The target was thiol reductase thioredoxin from Saccharibacillus.

Target sequence: MRETTEKELGGWIEAGERQIIVFGHTPFCGTCKAARRMLEVVEQMRSDIDIYALDLNFAPAFIERYRIGSTPSLSVFEPGNREPRTVYAMRSVPRLLDFIEDSAG

Starting minibinder sequence: QPYYIFFFLLLNPGVQNPEKHFKEMVELFKENGYDEVVKELEKNKKLIISSSKYSSFDDLSDELKEIFKKIMELVKKNQ

Backbone model:
């Protein structure tokens, strides 16, 4: 899973050319390790899914703009849509896959 | 308020050892070159550590709210 910055993400979201999937985390989050492992399994199962990790300590504008309310978080930006779908319950790999693939928001 | 949520992410409410968590946060920002953030955290250490006993942002004093707003602005500036 590739680490990114909110500046880099802002450019990709503005371009709107592809799906952008963001894992919001911090090193101080007890459940973030388990969530990261599940999302890494998602990437292993699906080579067409790329997930970017964002350390929320260094992402205050992202938190503010997209109203991130907890960690871990998973935010999905569809092409051409600057408003993400966000979930905080990282319950299982199948449910994370369903969330990522749900185009309705 | 979305900009107040930054405080909860940094504080990690319910942490067992708030002083240890504070040190880890300072080291995280220092290692990443956020020197102005480190200075502001250290300046307000006592108040920030005392804030870990609150479970709601609305229960914080106006002083604490302003400290975290300032820290958020400093992180934005350093990028």
């Amino acid at each position: 899973m590739r680490e990114t910055t909110e500046k880099e993400l802002g450019g990709w979201i503005e371009a709107g050319e592809r799906q952008i999937i963001v894992f919001g985390h911090t090193p101080f989050c007890g459940t973030c390790k388990a969530a990261r492992r599940m999302l890494e399994v998602v990437e292993q199962m699906r080579s067409d899914i790329d997930i970017y990790a964002l350390d929320l300590n260094f992402a205050p504008a992202f938190i503010e703009r997209y109203r991130i309310g907890s960690t871990p978080s998973l935010s999905v930006f569809e092409p051409g849509n600057r408003e993400p779908r966000t979930v905080y319950a990282m319950r299982s790999v199948p449910r994370l896959l369903d969330f990522i693939e749900d185009s309705a928001g | 308020q979305p900009y107040y949520i930054f405080f909860f992410l940094l504080l990690n409410p319910g942490v067992q050892n708030p002083e240890k968590h504070f040190k880890e946060m300072v080291e995280l920002f220092k290692e990443n070159g956020y020197d102005e953030v480190v200075k502001e955290l250290e300046k307000n250490k006592k108040l920030i550590i005392s804030s870990s006993k609150y479970s709601s942002f609305d229960d914080l004093s106006d002083e604490l709210k302003e400290i975290f707003k300032k820290i958020m602005e400093l992180v934005k500036k350093n990028q």

All structures and binding effects described here were computed, and none was measured.

The first candidate, L28->F/M72->L, scored below the starting design. Binder L28, in helix 2, had rested against target P27, F28, N57 and F58, while M72, in helix 4, had met target P60 and E64. The variant could not be placed reliably on the target, and neither mutation could be blamed alone. The start remained the working design.

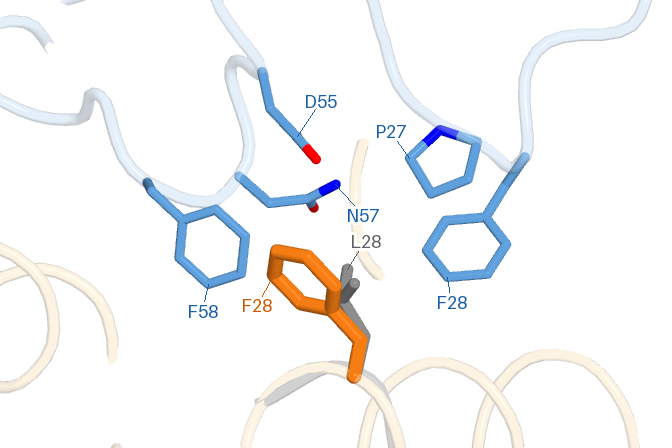
Binder L28->F is laid onto the earlier pose near target P27, F28, N57 and F58, with the old side chain gray, the new one orange and target residues blue. The close-ups each come from a single predicted structure, whose polar contacts are dashed; some don't hold up in repeat predictions, and the text doesn't count them.

With I5->L/Q79->N, predicted affinity increased greatly. In helix 1, binder L5 kept the isoleucine's contacts with target I63, I68 and G69 and also reached S70. At the binder's C-terminus, N79 preserved the hydrogen bonds to target E6 and the F58 backbone, though it no longer packed against E6. Leucine's branching may have fitted better, or the shorter amide may have bonded with less loss of freedom, but the effects were not separated. Both mutations entered the working design.

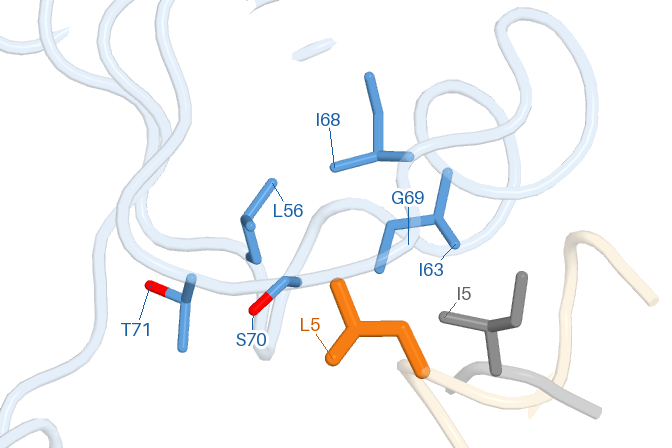
Binder I5->L is shown with target I63, I68, G69 and S70.

K76->M, in helix 4, gave a much poorer predicted binder. The lysine had lain against target P60 and A61 and formed a salt bridge with E64. Methionine offered a similarly long chain without the charge, and no dependable binding geometry emerged, which suggested that the ion pair mattered.

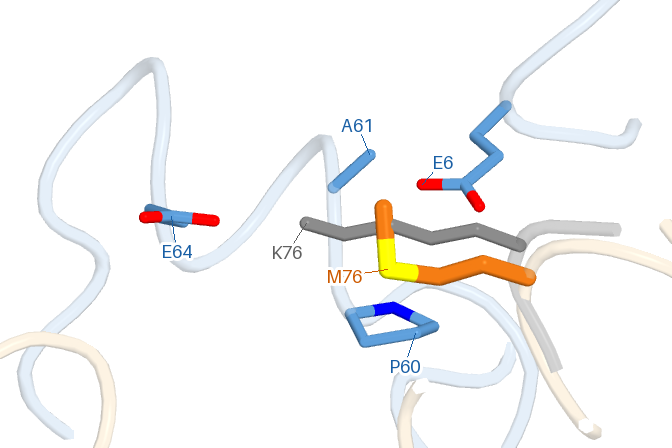
Binder K76->M appears beside target E6, P60, A61 and E64.

M25->Y, in helix 2, left predicted affinity about the same. Like methionine, the tyrosine touched target F28, and it added packing and a hydrogen bond with target N57. The extra contacts brought no evident benefit, perhaps because the new bond only repaid the cost of removing water from polar groups. The working design kept M25.

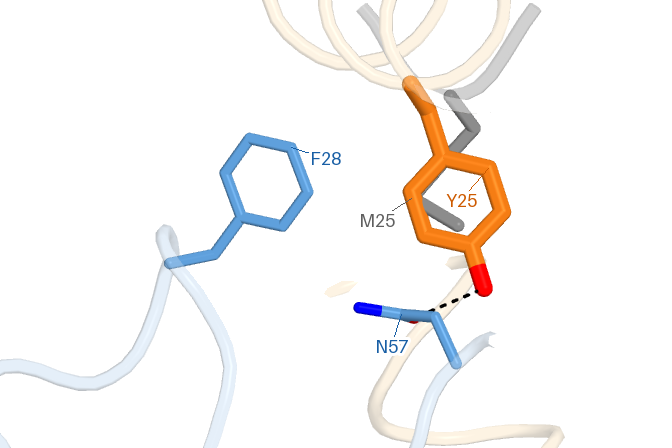
Binder M25->Y is drawn with target F28 and N57.

The next candidate, L5->V/L9->F in helix 1, scored far below the working design. Binder L5 had covered target I63 and the loop from I68 to S70, and L9 had met target T26 and L56. Valine may have fallen short, or phenylalanine may have crowded its site, but the modelled complex was too uncertain to say.

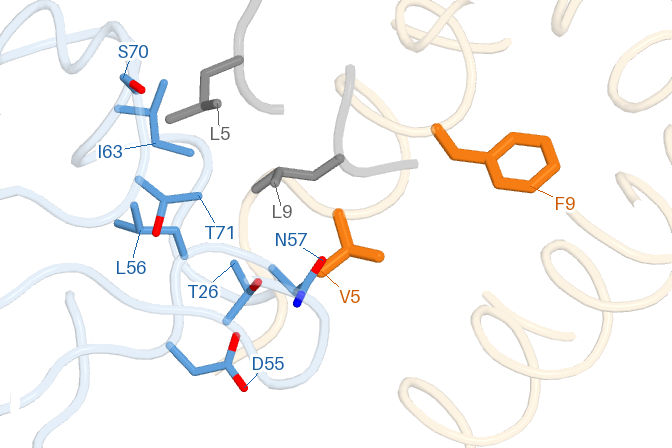
Binder L5->V/L9->F is overlaid on the earlier pose near target T26, L56, I63 and S70.

V75->Y, in helix 4, was expected to hurt binding severely. The compact valine had sat against target F58 and P60. With tyrosine, the binder found no convincing placement, plausibly because a large phenolic ring could not be accommodated so close to those two residues.

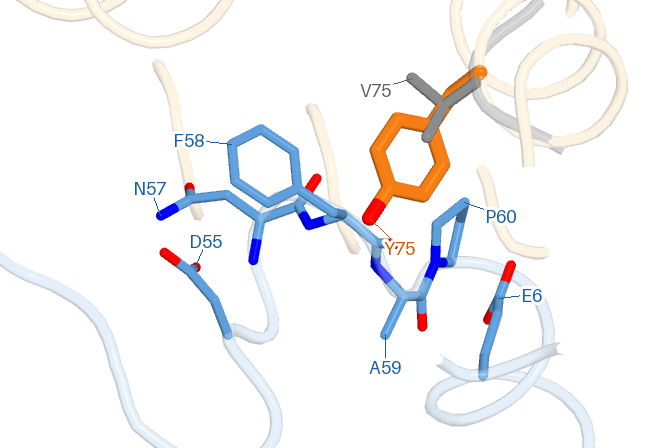
Binder V75->Y is superimposed on the earlier pose beside target F58, A59 and P60.

With L28->T/N32->F, both in helix 2, predicted affinity decreased sharply. Binder L28 had spanned two target loops, at P27 and F28 and at N57 and F58, while N32 had bordered target F58. Threonine offered less nonpolar surface and phenylalanine needed more room. Either might have explained why no clear binding mode remained.

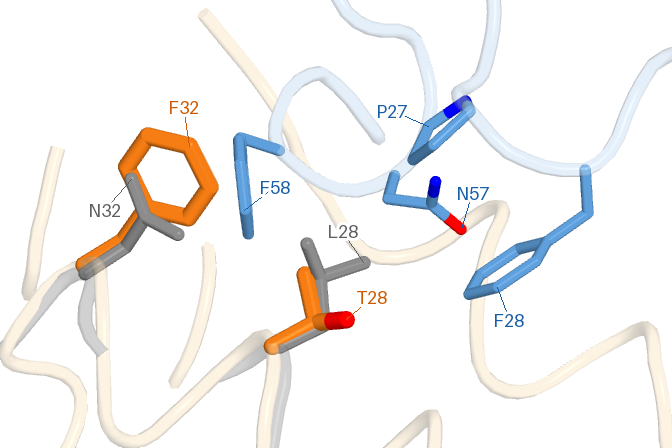
Binder L28->T/N32->F is laid onto the earlier pose with target P27, F28, N57 and F58.

The candidate carrying N79->D was a far poorer predicted binder. The terminal asparagine had hydrogen-bonded to target E6 and the F58 backbone. Aspartate has nearly the same shape, but its charged side chain cannot donate a hydrogen bond and would tend to repel E6. This probably accounted for the loss, although the variant's own contacts were unresolved.

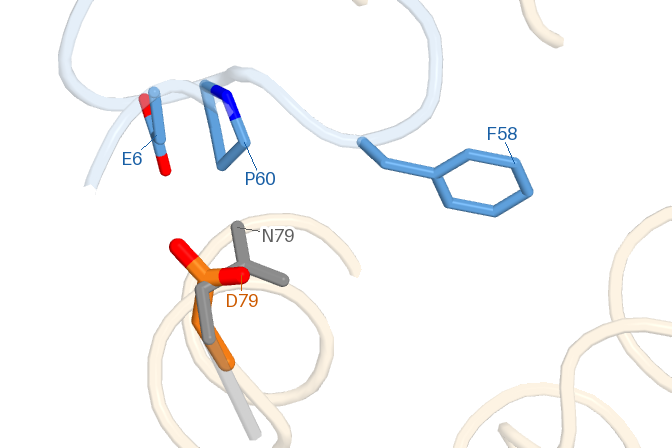
Binder N79->D is shown near target E6, F58 and P60.

L9->V/N32->T scored far below the working design. Binder L9, in helix 1, had leaned on target T26 and L56, and N32, in helix 2, on target F58. Where the variant sat on the target was unclear. The shorter valine may have left a gap, and both replacements branch next to the backbone, which tends to suit helices poorly, but their effects could not be told apart.

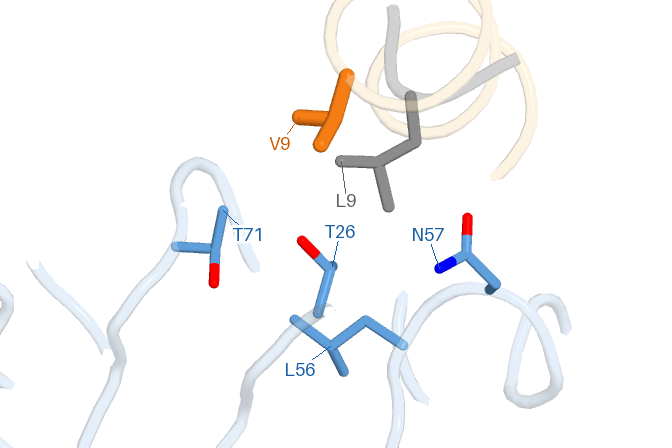
Binder L9->V is overlaid on the earlier pose beside target T26, L56, N57 and T71.

E24->D, in helix 2, scored above the working design. Both acids packed against target F28, so the contacts did not explain the gain. One possibility was that the shorter side chain gave up less flexibility on meeting the ring. D24 was carried forward alongside L5 and N79.

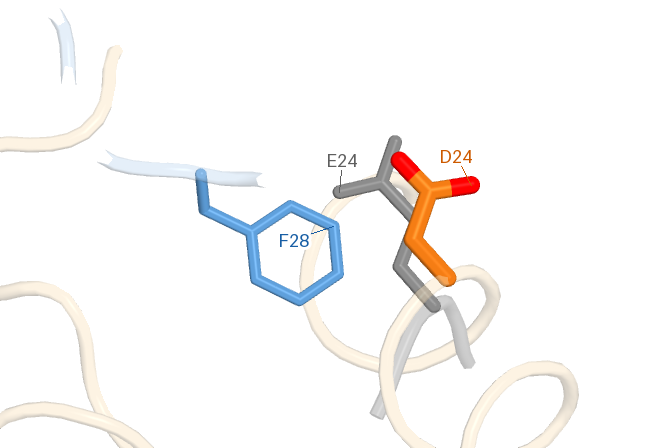
Binder E24->D is drawn with target F28.

N32->I was expected to hurt binding greatly. Asparagine had touched target F58, and a hydrophobic replacement might have seemed suited to that ring, yet the variant had no reliable position on the target. Isoleucine's branching next to the backbone may have fitted poorly at this end of helix 2.

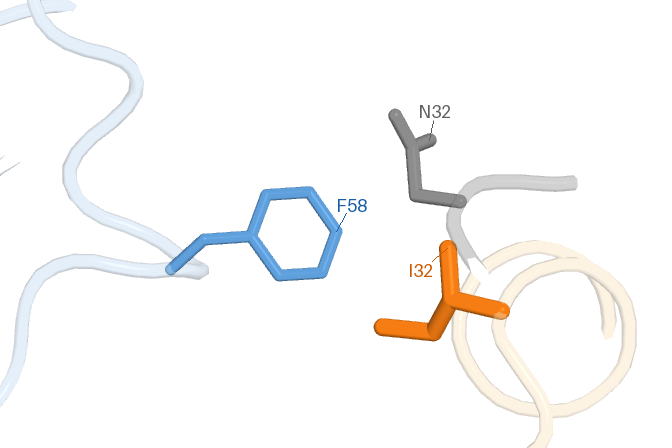
Binder N32->I appears next to target F58.

With M72->R, predicted affinity decreased steeply. In the working design, binder M72 had rested on target P60. The arginine variant yielded no trustworthy complex, perhaps because a charged group was a poor substitute for methionine against the nonpolar proline ring, even with target E64 nearby.

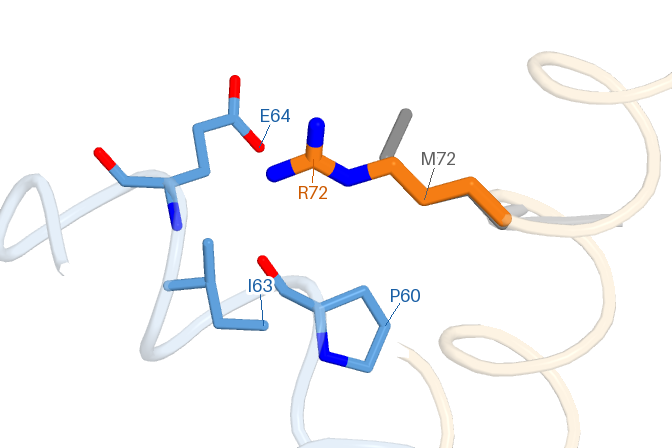
Binder M72->R is overlaid on the earlier pose near target P60, I63 and E64.

F6->N/Y34->F scored far below the working design. Binder F6, in helix 1, had lain against target N57 and P60, and the loop residue Y34 against target F58. The variant's orientation was uncertain. Losing the aromatic ring at position 6 was the larger chemical change, but the missing hydroxyl at position 34 could also have contributed.

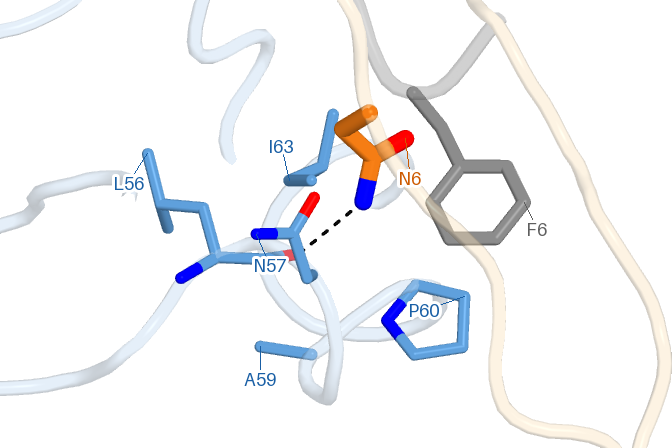
Binder F6->N is drawn among target L56, N57, P60 and I63.

Y3->F/K76->R produced a much poorer predicted binder. Binder Y3, in helix 1, had only grazed target E64, whereas K76 had formed the salt bridge to it. The binder shifted on the target, and neither new residue held a consistent contact. Keeping a positive charge was thus insufficient in this pairing, though the shift could not be assigned to arginine alone.

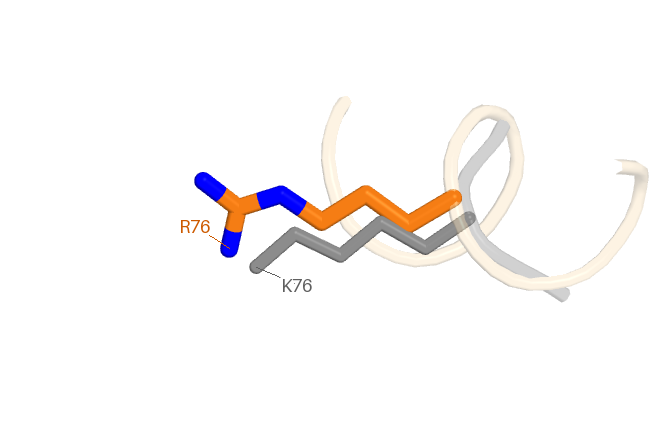
Binder K76->R is shown with the old binder laid onto the new pose and no target residue close enough to draw.

On its own, L9->F decreased predicted affinity greatly. Leucine had nestled against target T26, L56 and N57, and phenylalanine left the binding mode undefined, suggesting a site unsuited to a rigid ring. This mutation could have sufficed to explain the earlier L5->V/L9->F result, leaving the effect of valine unknown.

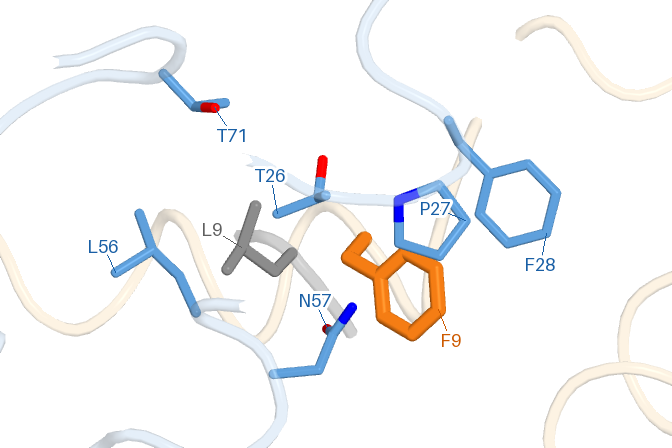
Binder L9->F appears with target T26, L56, N57 and T71.

The candidate L28->W/V75->Y scored far below the working design. Both original residues had touched target F58, with L28 also reaching target P27, F28 and N57, and V75 reaching P60. No credible arrangement was found with the larger rings. Since V75->Y had already scored poorly alone, little could be inferred about the tryptophan.

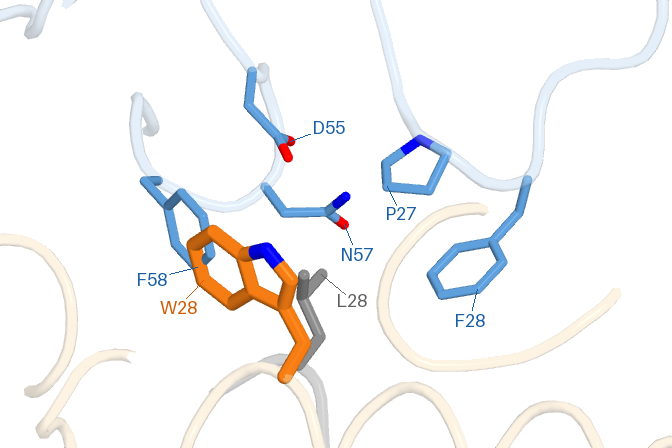
Binder L28->W is superimposed on the earlier pose by target P27, F28, N57 and F58.

H21->Y/K76->A was expected to hurt binding badly. In helix 2, tyrosine retained the histidine's contact with target F28. Alanine lost the salt bridge to target E64 and merely brushed E6 and P60, while binder N79 gained packing against target E6. The lost lysine was the likelier cause, given K76->M, although this candidate did not isolate the tyrosine's effect.

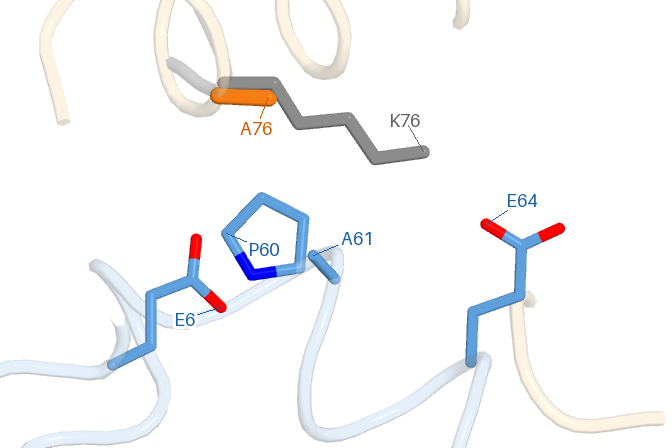
Binder K76->A is shown beside target E6, P60, A61 and E64.

L9->R/N32->I gave a far poorer predicted binder. Binder L9 had contacted target T26, L56 and N57, and N32 had contacted target F58, but their replacements could not be located with confidence. Burying a charge at position 9 may have been costly, though N32->I had caused a large predicted loss by itself.

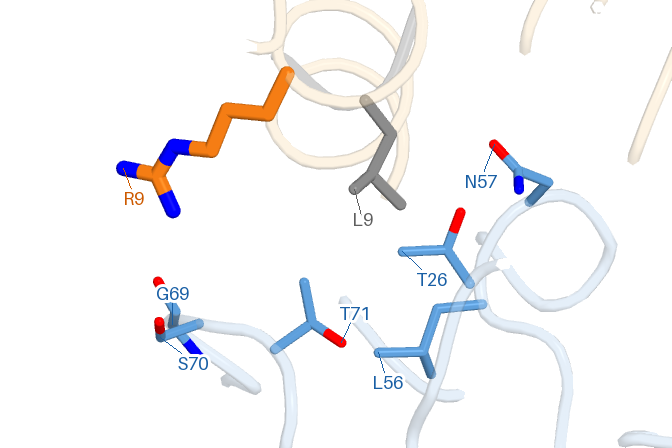
Binder L9->R is laid onto the earlier pose near target T26, L56, N57 and S70.

The best design overall carried I5->L/E24->D/Q79->N and scored far above the start, with a confidently predicted interface.

Final sequence: QPYYLFFFLLLNPGVQNPEKHFKDMVELFKENGYDEVVKELEKNKKLIISSSKYSSFDDLSDELKEIFKKIMELVKKNN

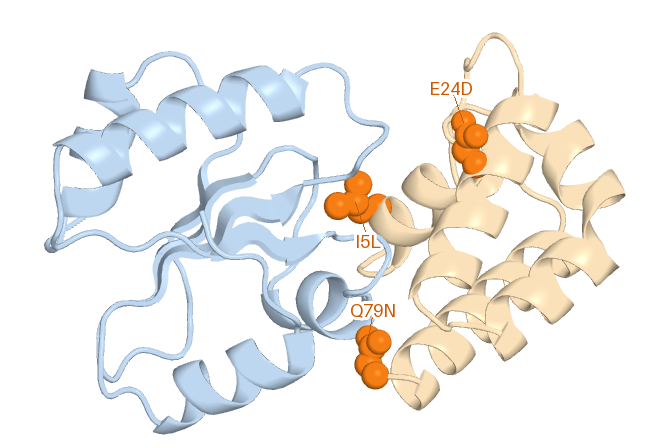
The final complex is shown with the target pale blue, the binder pale orange and the side chains of I5->L/E24->D/Q79->N as orange spheres.

The predictions favored closely fitted nonpolar side chains across the target's loops: binder L5 against target I63 and I68 to S70, L9 against T26, L56 and N57, and L28 between the loops bearing F28 and F58. Binder F6, M72 and V75 gathered around target P60. Binder F29, N32 and Y34 lined target F58, while H21, D24 and M25 met target F28, with aspartate preferred to glutamate at position 24 and tyrosine tolerated at 25. The favored polar partners were lysine at binder position 76 for target E64, and a neutral amide at 79 for target E6 and the F58 backbone. The predictions argued against aromatic bulk at binder positions 9 and 75, isoleucine at 32, arginine at 72, an acid at 79 and removal of the charge at 76.